# Reshaping a nanobody against a BlaI/MecI/CopY family regulator

The surface this nanobody covers is a patchwork of helices, strands and loops, taking in the very start of the target's chain. It belongs to a BlaI/MecI/CopY family transcriptional regulator from Bacteroidota.

Target sequence: MEALTKAEEQVMQALWSIGQGFVKDVLNALQPPKRGESAPAYTTISTILRILEQKGFVGHEAFGRSHRYFPKVDREDYSARSVRRVVKDYFGGSPKGLLSHFIEKEDLSMDDLDALLKVIRERQQKR

Starting nanobody: QVQLVESGGGLVQPGGSLRLSCAASGSTFRFSAMGWYRQAPGEQRESVASMTSSGRTYYADSVKGRFTISRDNAKNTVALQMNSLKPEDTAVYYCHAFYLGDDYDPNYWGQGTQVTVSS

Backbone model:
Amino acid sequence: MEALTKAEEQVMQALWSIGQGFVKDVLNALQPPKRGESAPAYTTISTILRILEQKGFVGHEAFGRSHRYFPKVDREDYSARSVRRVVKDYFGGSPKGLLSHFIEKEDLSMDDLDALLKVIRERQQKR
Amino acid sequence: QVQLVESGGGLVQPGGSLRLSCAASGSTFRFSAMGWYRQAPGEQRESVASMTSSGRTYYADSVKGRFTISRDNAKNTVALQMNSLKPEDTAVYYCHAFYLGDDYDPNYWGQGTQVTVSS
């Protein structure tokens, strides 16, 4: 499956944040546009929601001519897949490589590492 | 060669109940979402109920309080308990499953089962 575009992901993030909504609700929940960019049009958001539905990420309920959209996939599942893809594409499929990157950049403290080791040990003892 | 097989459709009187079941075969992975769509003649297919892998549920407003979705993740099954059925619930009901993996098409559909609510 191809990755979601940046625009598609922004719409999914908005929909996850509100739980469900009509096109107008999704539009209102989007983050403000970045420097030099205009806000997306209603019709653009409507088109993106239809694409996301075709991809299976969202569903809708009809209210006359209007559709109320909702996410069909947890944000957590999407995030996990995204991390796996980064590991696969940029770290040779090794999560160790990703963690080593953060350690080299001093993005993980010794307290963070102790917490991770505690989680790992607890998982092994429960099995 | 994943296959979704629905069962439990049929004819029922208004106010009655049916239980739809759907089993996935040919797969060892856990679906990211499973659920049900329906389509009445001359209408667009609509989502009826869905459940994520974490158990979060979504229901169409027209079925809230009457329908209940459940999953057995170990058996890769999803069920829809339909109570207080109305003639407006008459439709072909489709099982749907979604897997967020590296596959080309993450969507899986059953063949559909007819539900008819008529006196």
């Amino acid at each position: 499956m191809e990755a979601l575009t940046k625009a598609e992901e922004q719409v999914m993030q908005a929909l996850w944040s509100i739980g469900q909504g009509f096109v107008k609700d999704v539009l209102n929940a989007l983050q403000p546009p970045k420097r030099g960019e205009s806000a997306p049009a209603y019709t653009t958001i409507s088109t993106i929601l239809r694409i996301l539905e075709q991809k299976g990420f969202v569903g809708h309920e009809a209210f006359g001519r209007s559709h109320r959209y909702f996410p069909k996939v947890d944000r957590e599942d999407y995030s996990a897949r995204s991390v796996r893809r980064v590991v696969k594409d940029y770290f040779g499929g090794s999560p160790k490589g990703l963690l080593s990157h953060f350690i080299e950049k001093e993005d993980l403290s010794m307290d963070d590492l102790d917490a991770l080791l505690k989680v790992i040990r607890e998982r092994q003892q429960k099995r | 060669q994943v296959q979704l097989v629905e069962s439990g459709g049929g004819l029922v009187q208004p106010g009655g109940s049916l239980r739809l079941s759907c089993a996935a075969s040919g797969s060892t992975f856990r679906f990211s979402a499973m659920g049900w769509y329906r389509q009445a003649p001359g209408e667009q297919r609509e989502s009826v109920a869905s459940m994520t892998s974490s158990g979060r549920t979504y229901y169409a407003d027209s079925v809230k309080g009457r329908f209940t979705i459940s999953r057995d993740n170990a058996k890769n099954t999803v069920a829809l308990q339909m109570n207080s059925l109305k003639p407006e619930d008459t439709a072909v009901y489709y099982c749907h499953a979604f897997y967020l993996g590296d596959d080309y098409d993450p969507n899986y559909w059953g063949q559909g089962t007819q539900v008819t609510v008529s006196s």

Every structure and binding outcome here is a computational estimate, and none has been measured. Residues are numbered sequentially along each chain, without an antibody numbering scheme. Each mutant is built on the running best, initially the starting nanobody, and compared with it. Substitutions are always in the nanobody, mostly in its binding loops, CDR1, CDR2 and CDR3.

## Mutant 1

Problem: In CDR2, S53 hydrogen-bonds to target D77 and Y58 rests against target F70. In CDR3, Y104 grazes target M1. What do S53→P, Y58→F and Y104→W do?

Solution: The mutant ranks far worse, and no reliable pose emerges. Proline removes a hydroxyl and constrains the backbone, which may upset CDR2, but any of the three could be responsible.

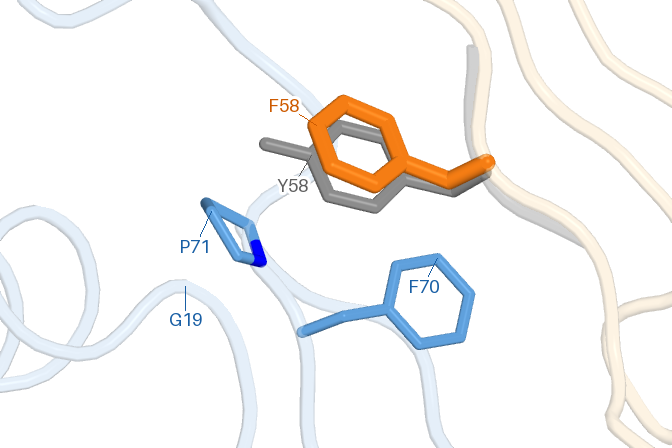
Y58→F near target G19, F70 and P71, with the mutant laid onto the earlier pose; close-ups show old side chains gray, new ones orange and target residues blue. These views use one predicted model apiece and draw its polar contacts as dashes; only those that persist from model to model count as bonds in the text.

## Mutant 2

Problem: D102 in CDR3 pairs its backbone with target M1 and forms a salt bridge with target K88. How does D102→Y fare alongside S53→D and Y58→F?

Solution: Predicted affinity falls sharply, and the nanobody cannot be placed confidently. Aspartate at 53 could repel target D77, while tyrosine at 102 gives up the charge that attracts K88.

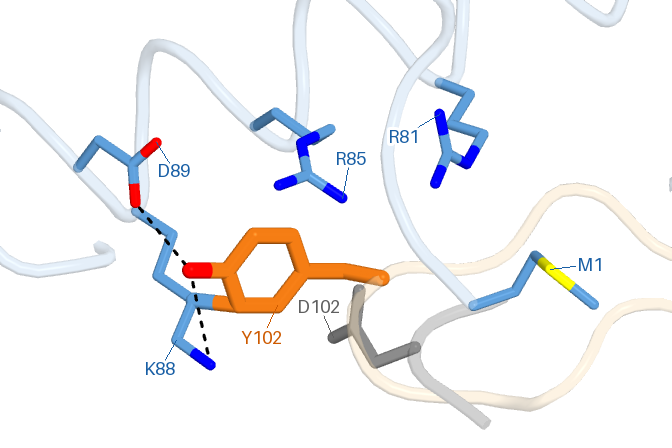
D102→Y with target M1, R81, R85, K88 and D89.

## Mutant 3

Problem: S32 in CDR1 brushes target D77, and N107 in CDR3 hydrogen-bonds to the backbone of target K55. What follows from S32→R with N107→H?

Solution: The predicted effect is strongly negative, with no dependable pose. Arginine might seem a natural partner for D77, but it may be too bulky here, or histidine may spoil the backbone bond.

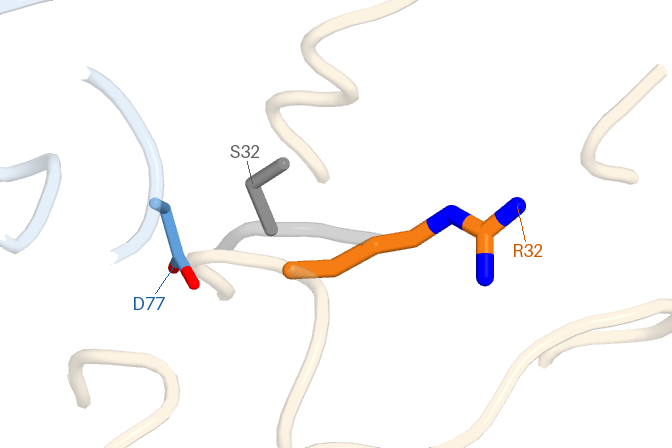
S32→R beside target D77.

## Mutant 4

Problem: T52 in CDR2 sits against target D74 and hydrogen-bonds to it. The backbone of G101 in CDR3 bonds to target R81. What about T52→G and G101→K?

Solution: The pair is predicted to impair binding, and its placement is uncertain. Glycine drops the hydroxyl that serves D74, and lysine may bring positive charge too close to R81.

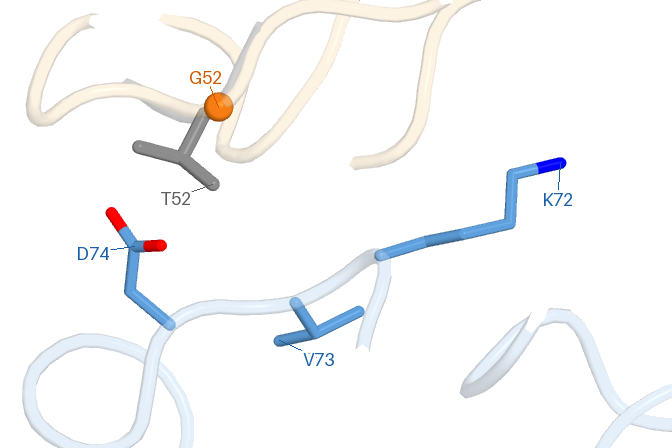
T52→G with target K72, V73 and D74.

## Mutant 5

Problem: F98 in CDR3 lies against target G56, F57 and V73, while S32 only skims target D77. How do S32→G and F98→L compare?

Solution: The ranking is essentially unchanged, so the running best stays. L98 keeps G56 and V73 but loses F57, which nanobody P106 now touches. Leucine seems to preserve enough hydrophobic contact.

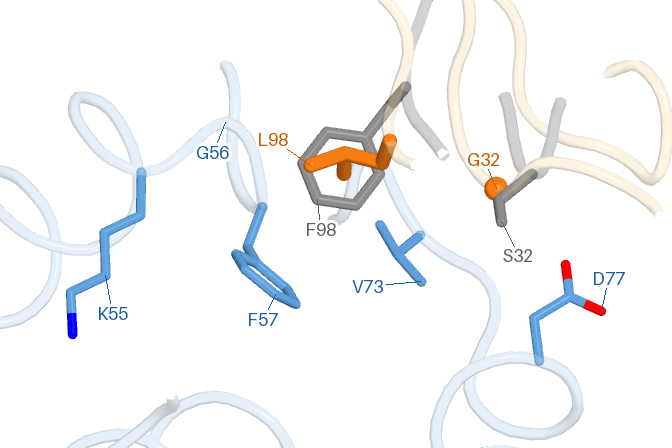
F98→L and S32→G with target K55, G56, F57, V73 and D77.

## Mutant 6

Problem: A33 in CDR1 has a faint contact with target K72, and Y99 in CDR3 has no steady partner. What comes of A33→S and Y99→D?

Solution: This mutant is predicted to improve binding and becomes the running best. S33 lies against K72 and hydrogen-bonds to its backbone, while D99 remains unengaged. The added hydroxyl is a plausible cause, though it is not tested alone.

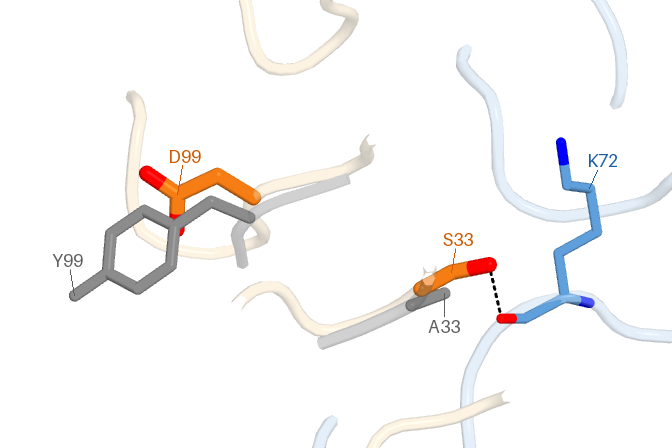
A33→S and Y99→D, with target K72.

## Mutant 7

Problem: R56 in CDR2 forms a salt bridge with target D74, and P106 in CDR3 leans on target M1. What happens with R56→K and P106→E?

Solution: Predicted affinity rises, and both substitutions carry forward. K56 keeps the bridge, and E106 has no lasting contact. Elsewhere, S33 loses its hydrogen bond, but nanobody S50 reaches target F70, G101 regains its bond to target R81, and D102 pairs with target R84. Removing proline may let CDR3 settle differently.

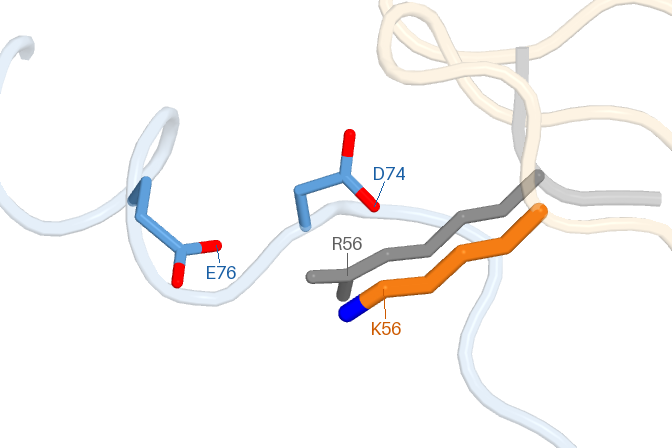
R56→K with target D74 and E76.

## Mutant 8

Problem: S33 rests on target K72, and S53 now hydrogen-bonds to target D74 and D77. What is the effect of S33→D with S53→T?

Solution: It ranks worse, and the nanobody adopts a different pose. D33 forms salt bridges with target R81 and R84, and T53 bonds to R84. These attractive contacts apparently fail to make up for the original arrangement.

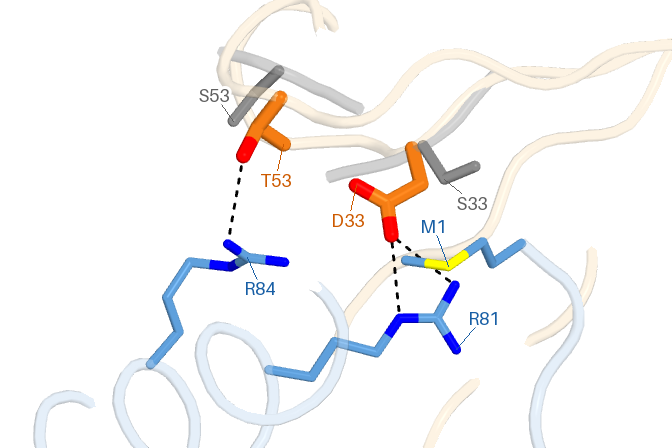
S33→D and S53→T with target M1, R81 and R84, the old binder laid onto the new pose.

## Mutant 9

Problem: S33 touches target K72, while F98 covers target K55, G56, F57 and V73. How does S33→D do when paired with F98→I?

Solution: The combination is predicted to diminish binding greatly. The pose shifts again, with D33 bridging to target R81 and R84 and I98 moving to target E2, A3 and R81. Since both D33 mutants relocate, the arginines may be drawing the new charge toward them.

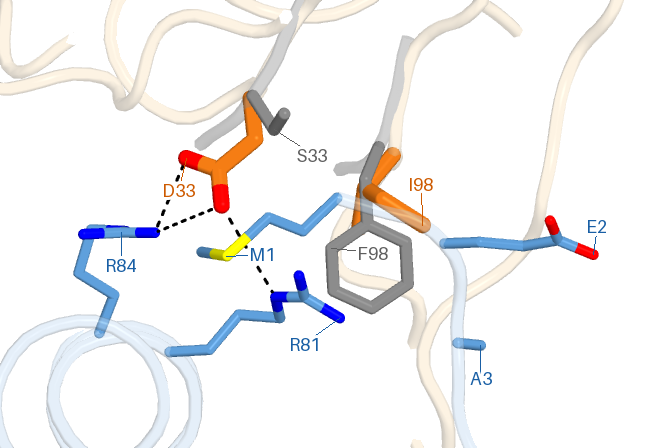
F98→I and S33→D with target M1, E2, A3, R81 and R84, the old binder laid onto the new pose.

## Mutant 10

Problem: S32 lightly touches target K72, V73 and D77. D103 in CDR3 has a backbone bond to target R85 and a salt bridge with target K88. What do S32→N and D103→E bring?

Solution: The predicted effect is neutral, and neither is kept. E103 preserves both interactions, suggesting that either acid can reach. N32 adds a hydrogen bond to D77 without evident benefit.

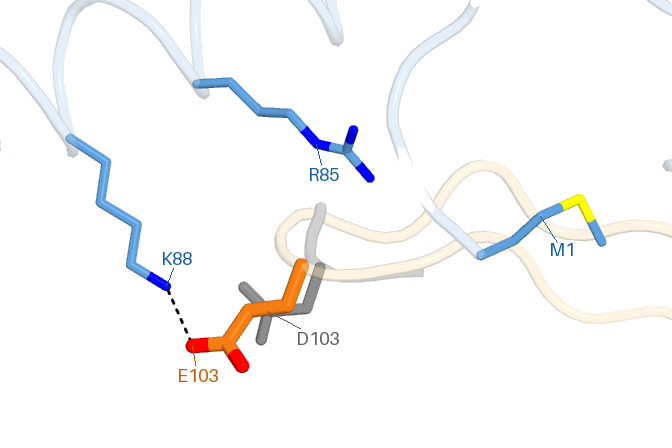
D103→E with target M1, R85 and K88.

## Mutant 11

Problem: S54 in CDR2 hydrogen-bonds to target D74 through both backbone and side chain. What does S54→P do on its own?

Solution: Predicted affinity falls. P54 still touches D74, but proline has neither a hydroxyl nor a backbone NH to donate. Nanobody T52 also loses its bond to D74, and S53 its bonds to target D74 and D77, so one substitution appears to unravel the loop's network.

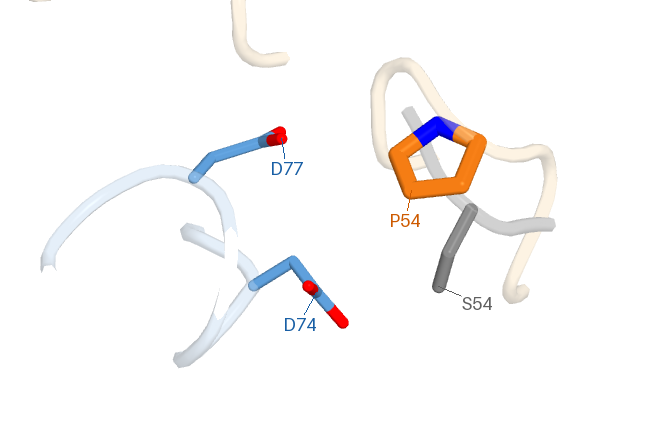
S54→P with target D74 and D77.

## Mutant 12

Problem: S53 bonds to target D74 and D77, Y59 in CDR2 skims target E61 and R68, and F98 covers the patch around target F57. How do S53→N, Y59→K and F98→Y fare?

Solution: They rank much worse. N53 keeps only D77, and K59 just brushes E61. Y98 bonds to the backbone of target K55 but leaves F57. Losing the D74 bond and the aromatic contact could both contribute.

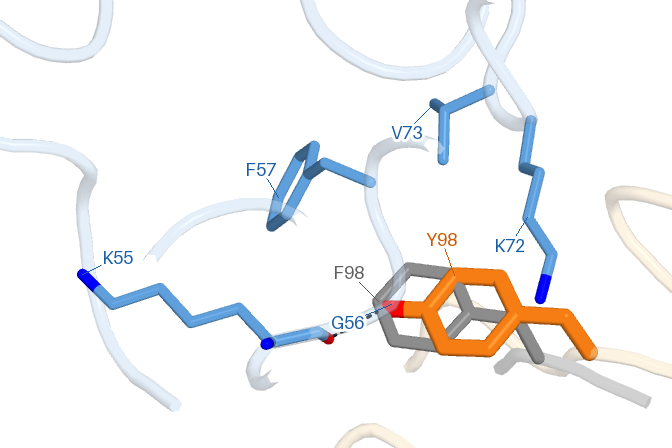
F98→Y with target K55, G56, F57, K72 and V73.

## Mutant 13

Problem: S32 has only glancing contacts with target K72, V73 and D77. What about S32→P alone?

Solution: Predicted binding holds level, and the running best stands. P32 settles against V73, while nanobody framework residue D61 loses its salt bridge with target R68. Gains and losses may cancel, and the serine hydroxyl looks dispensable here.

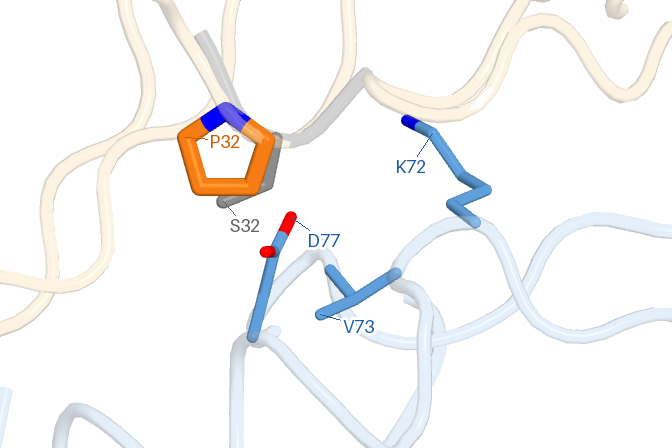
S32→P with target K72, V73 and D77.

## Mutant 14

Problem: T52 hydrogen-bonds to target D74, and D103 pairs with target K88. What results from T52→I and D103→Q?

Solution: The predicted effect is negative. I52 lies against target K72 and D74 without a hydrogen bond. Q103 keeps the backbone bond to target R85 but loses the salt bridge. Either missing polar interaction could explain the drop.

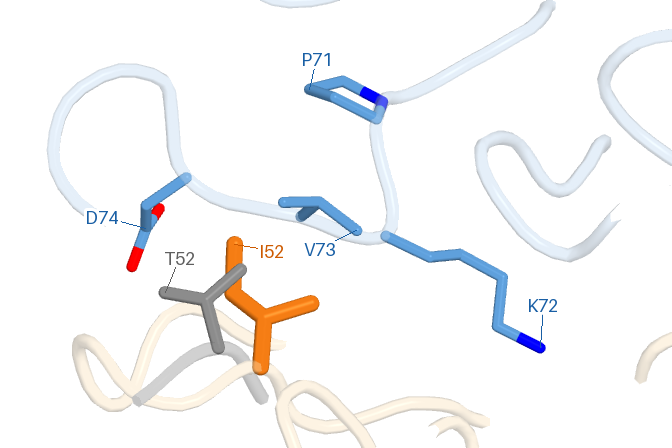
T52→I with target P71, K72, V73 and D74.

## Mutant 15

Problem: T28 in CDR1 and D99 make no steady contacts. D105 in CDR3 touches target M1 and F57 and forms a salt bridge with target R81. What do T28→S, D99→Y and D105→E do?

Solution: The trio is predicted to boost binding and becomes the running best, restoring the original Y99. E105 keeps F57 and R81, while S28 and Y99 stay unengaged. Nanobody S32 and H96 gain contacts with target K72, but the contacts do not reveal which substitution helps.

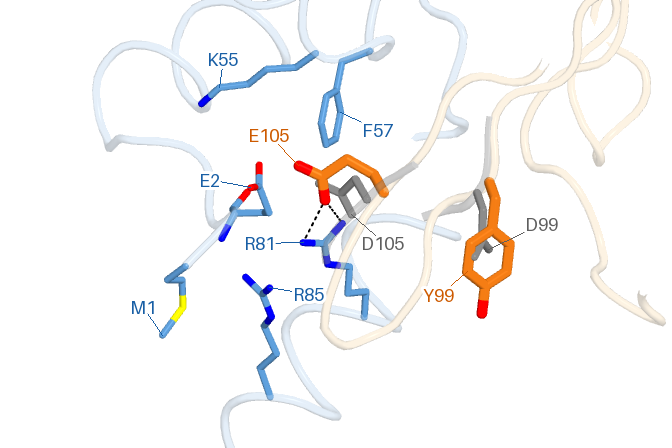
D105→E and D99→Y with target M1, E2, K55, F57, R81 and R85.

## Mutant 16

Problem: Y58 lies against target Q20, F70 and P71, and F98 against target K55, G56, F57 and V73. How do Y58→S and F98→H compare?

Solution: This mutant ranks worse. S58 retains only F70, and H98 bonds to the K55 backbone but loses V73. Smaller, more polar side chains probably cover these hydrophobic patches less well.

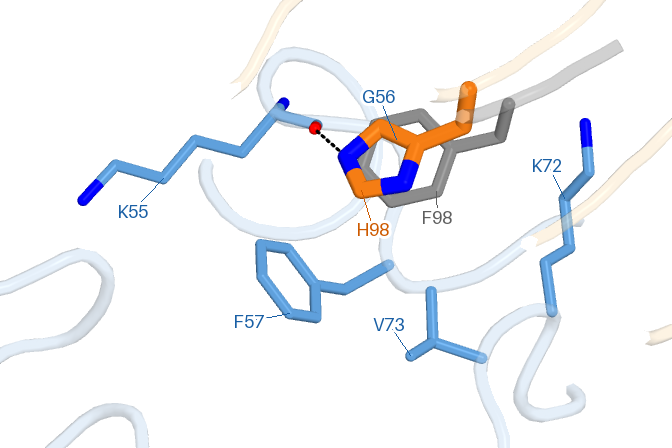
F98→H with target K55, G56, F57, K72 and V73.

## Mutant 17

Problem: F98 spans the patch around target F57 and V73, and the G101 backbone bonds to target R81. What follows from F98→A and G101→S?

Solution: Predicted affinity falls steeply, and no trustworthy pose is found. Alanine would leave the patch largely bare, and serine may disfavor a backbone shape that glycine allows.

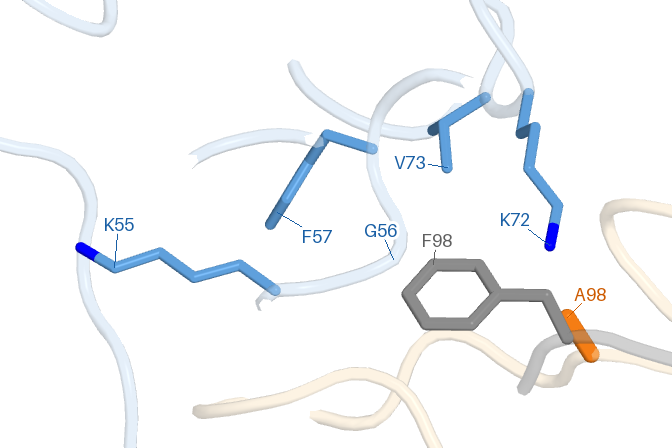
F98→A with target K55, G56, F57, K72 and V73.

## Mutant 18

Problem: E105 touches target F57 and forms a salt bridge with target R81. What does E105→Y do alone?

Solution: It is predicted to improve binding and becomes the running best. Y105 gives up the bridge but lies against target A3, K55 and F57. Nanobody D102 gains a backbone bond to R81, and N107 bonds to the K55 backbone. The ring's broader coverage seems to outweigh the lost charge pair.

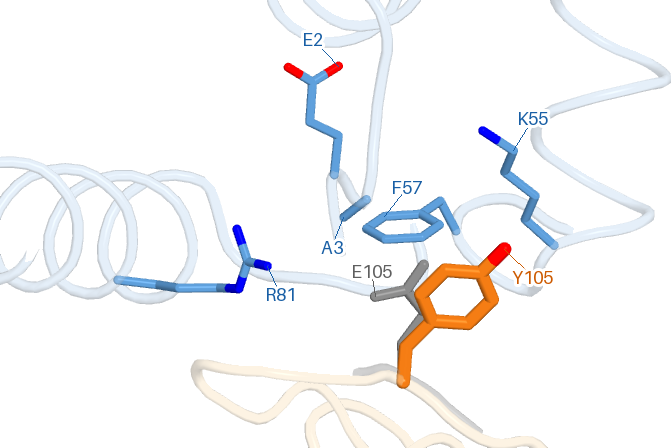
E105→Y with target E2, A3, K55, F57 and R81.

## What this target wants

Mutant 18 is the best design overall. It ranks far better than the start, with a confidently predicted interface, and carries T28→S, A33→S, R56→K, D105→Y and P106→E.

Final sequence: QVQLVESGGGLVQPGGSLRLSCAASGSSFRFSSMGWYRQAPGEQRESVASMTSSGKTYYADSVKGRFTISRDNAKNTVALQMNSLKPEDTAVYYCHAFYLGDDYYENYWGQGTQVTVSS

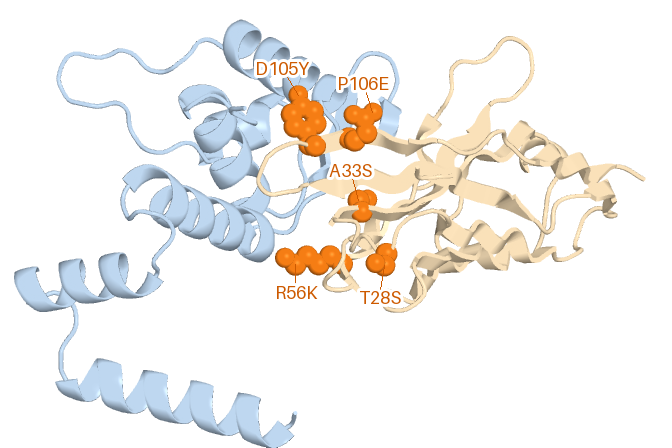
The whole final complex, with the target pale blue, the nanobody pale orange and side chains that differ from the start as orange spheres.

The predictions favor small hydrogen-bond donors in CDR2, where T52, S53 and S54 surround target D74 and S53 also reaches target D77. Every mutant altering these positions ranks worse, though only S54→P is tested alone.

They also favor hydrophobic coverage: nanobody Y58 on target F70 and P71, F98 and L100 on target F57 and V73, and Y105 on target A3, K55 and F57. At 98, only leucine appears in a mutant that holds its rank. Acids at nanobody 102 and 103 suit target R84 and K88, with G101 preserving a backbone bond to target R81. Serine fits at 33 beside target K72, and position 32 tolerates glycine, asparagine or proline.

The predictions argue against proline at 54 and, less directly because other substitutions come with them, against aspartate at 33, arginine at 32, small or polar residues at 58 and 98, and replacing G101. A new salt bridge is a poor trade in these models if the nanobody must leave its pose to make it.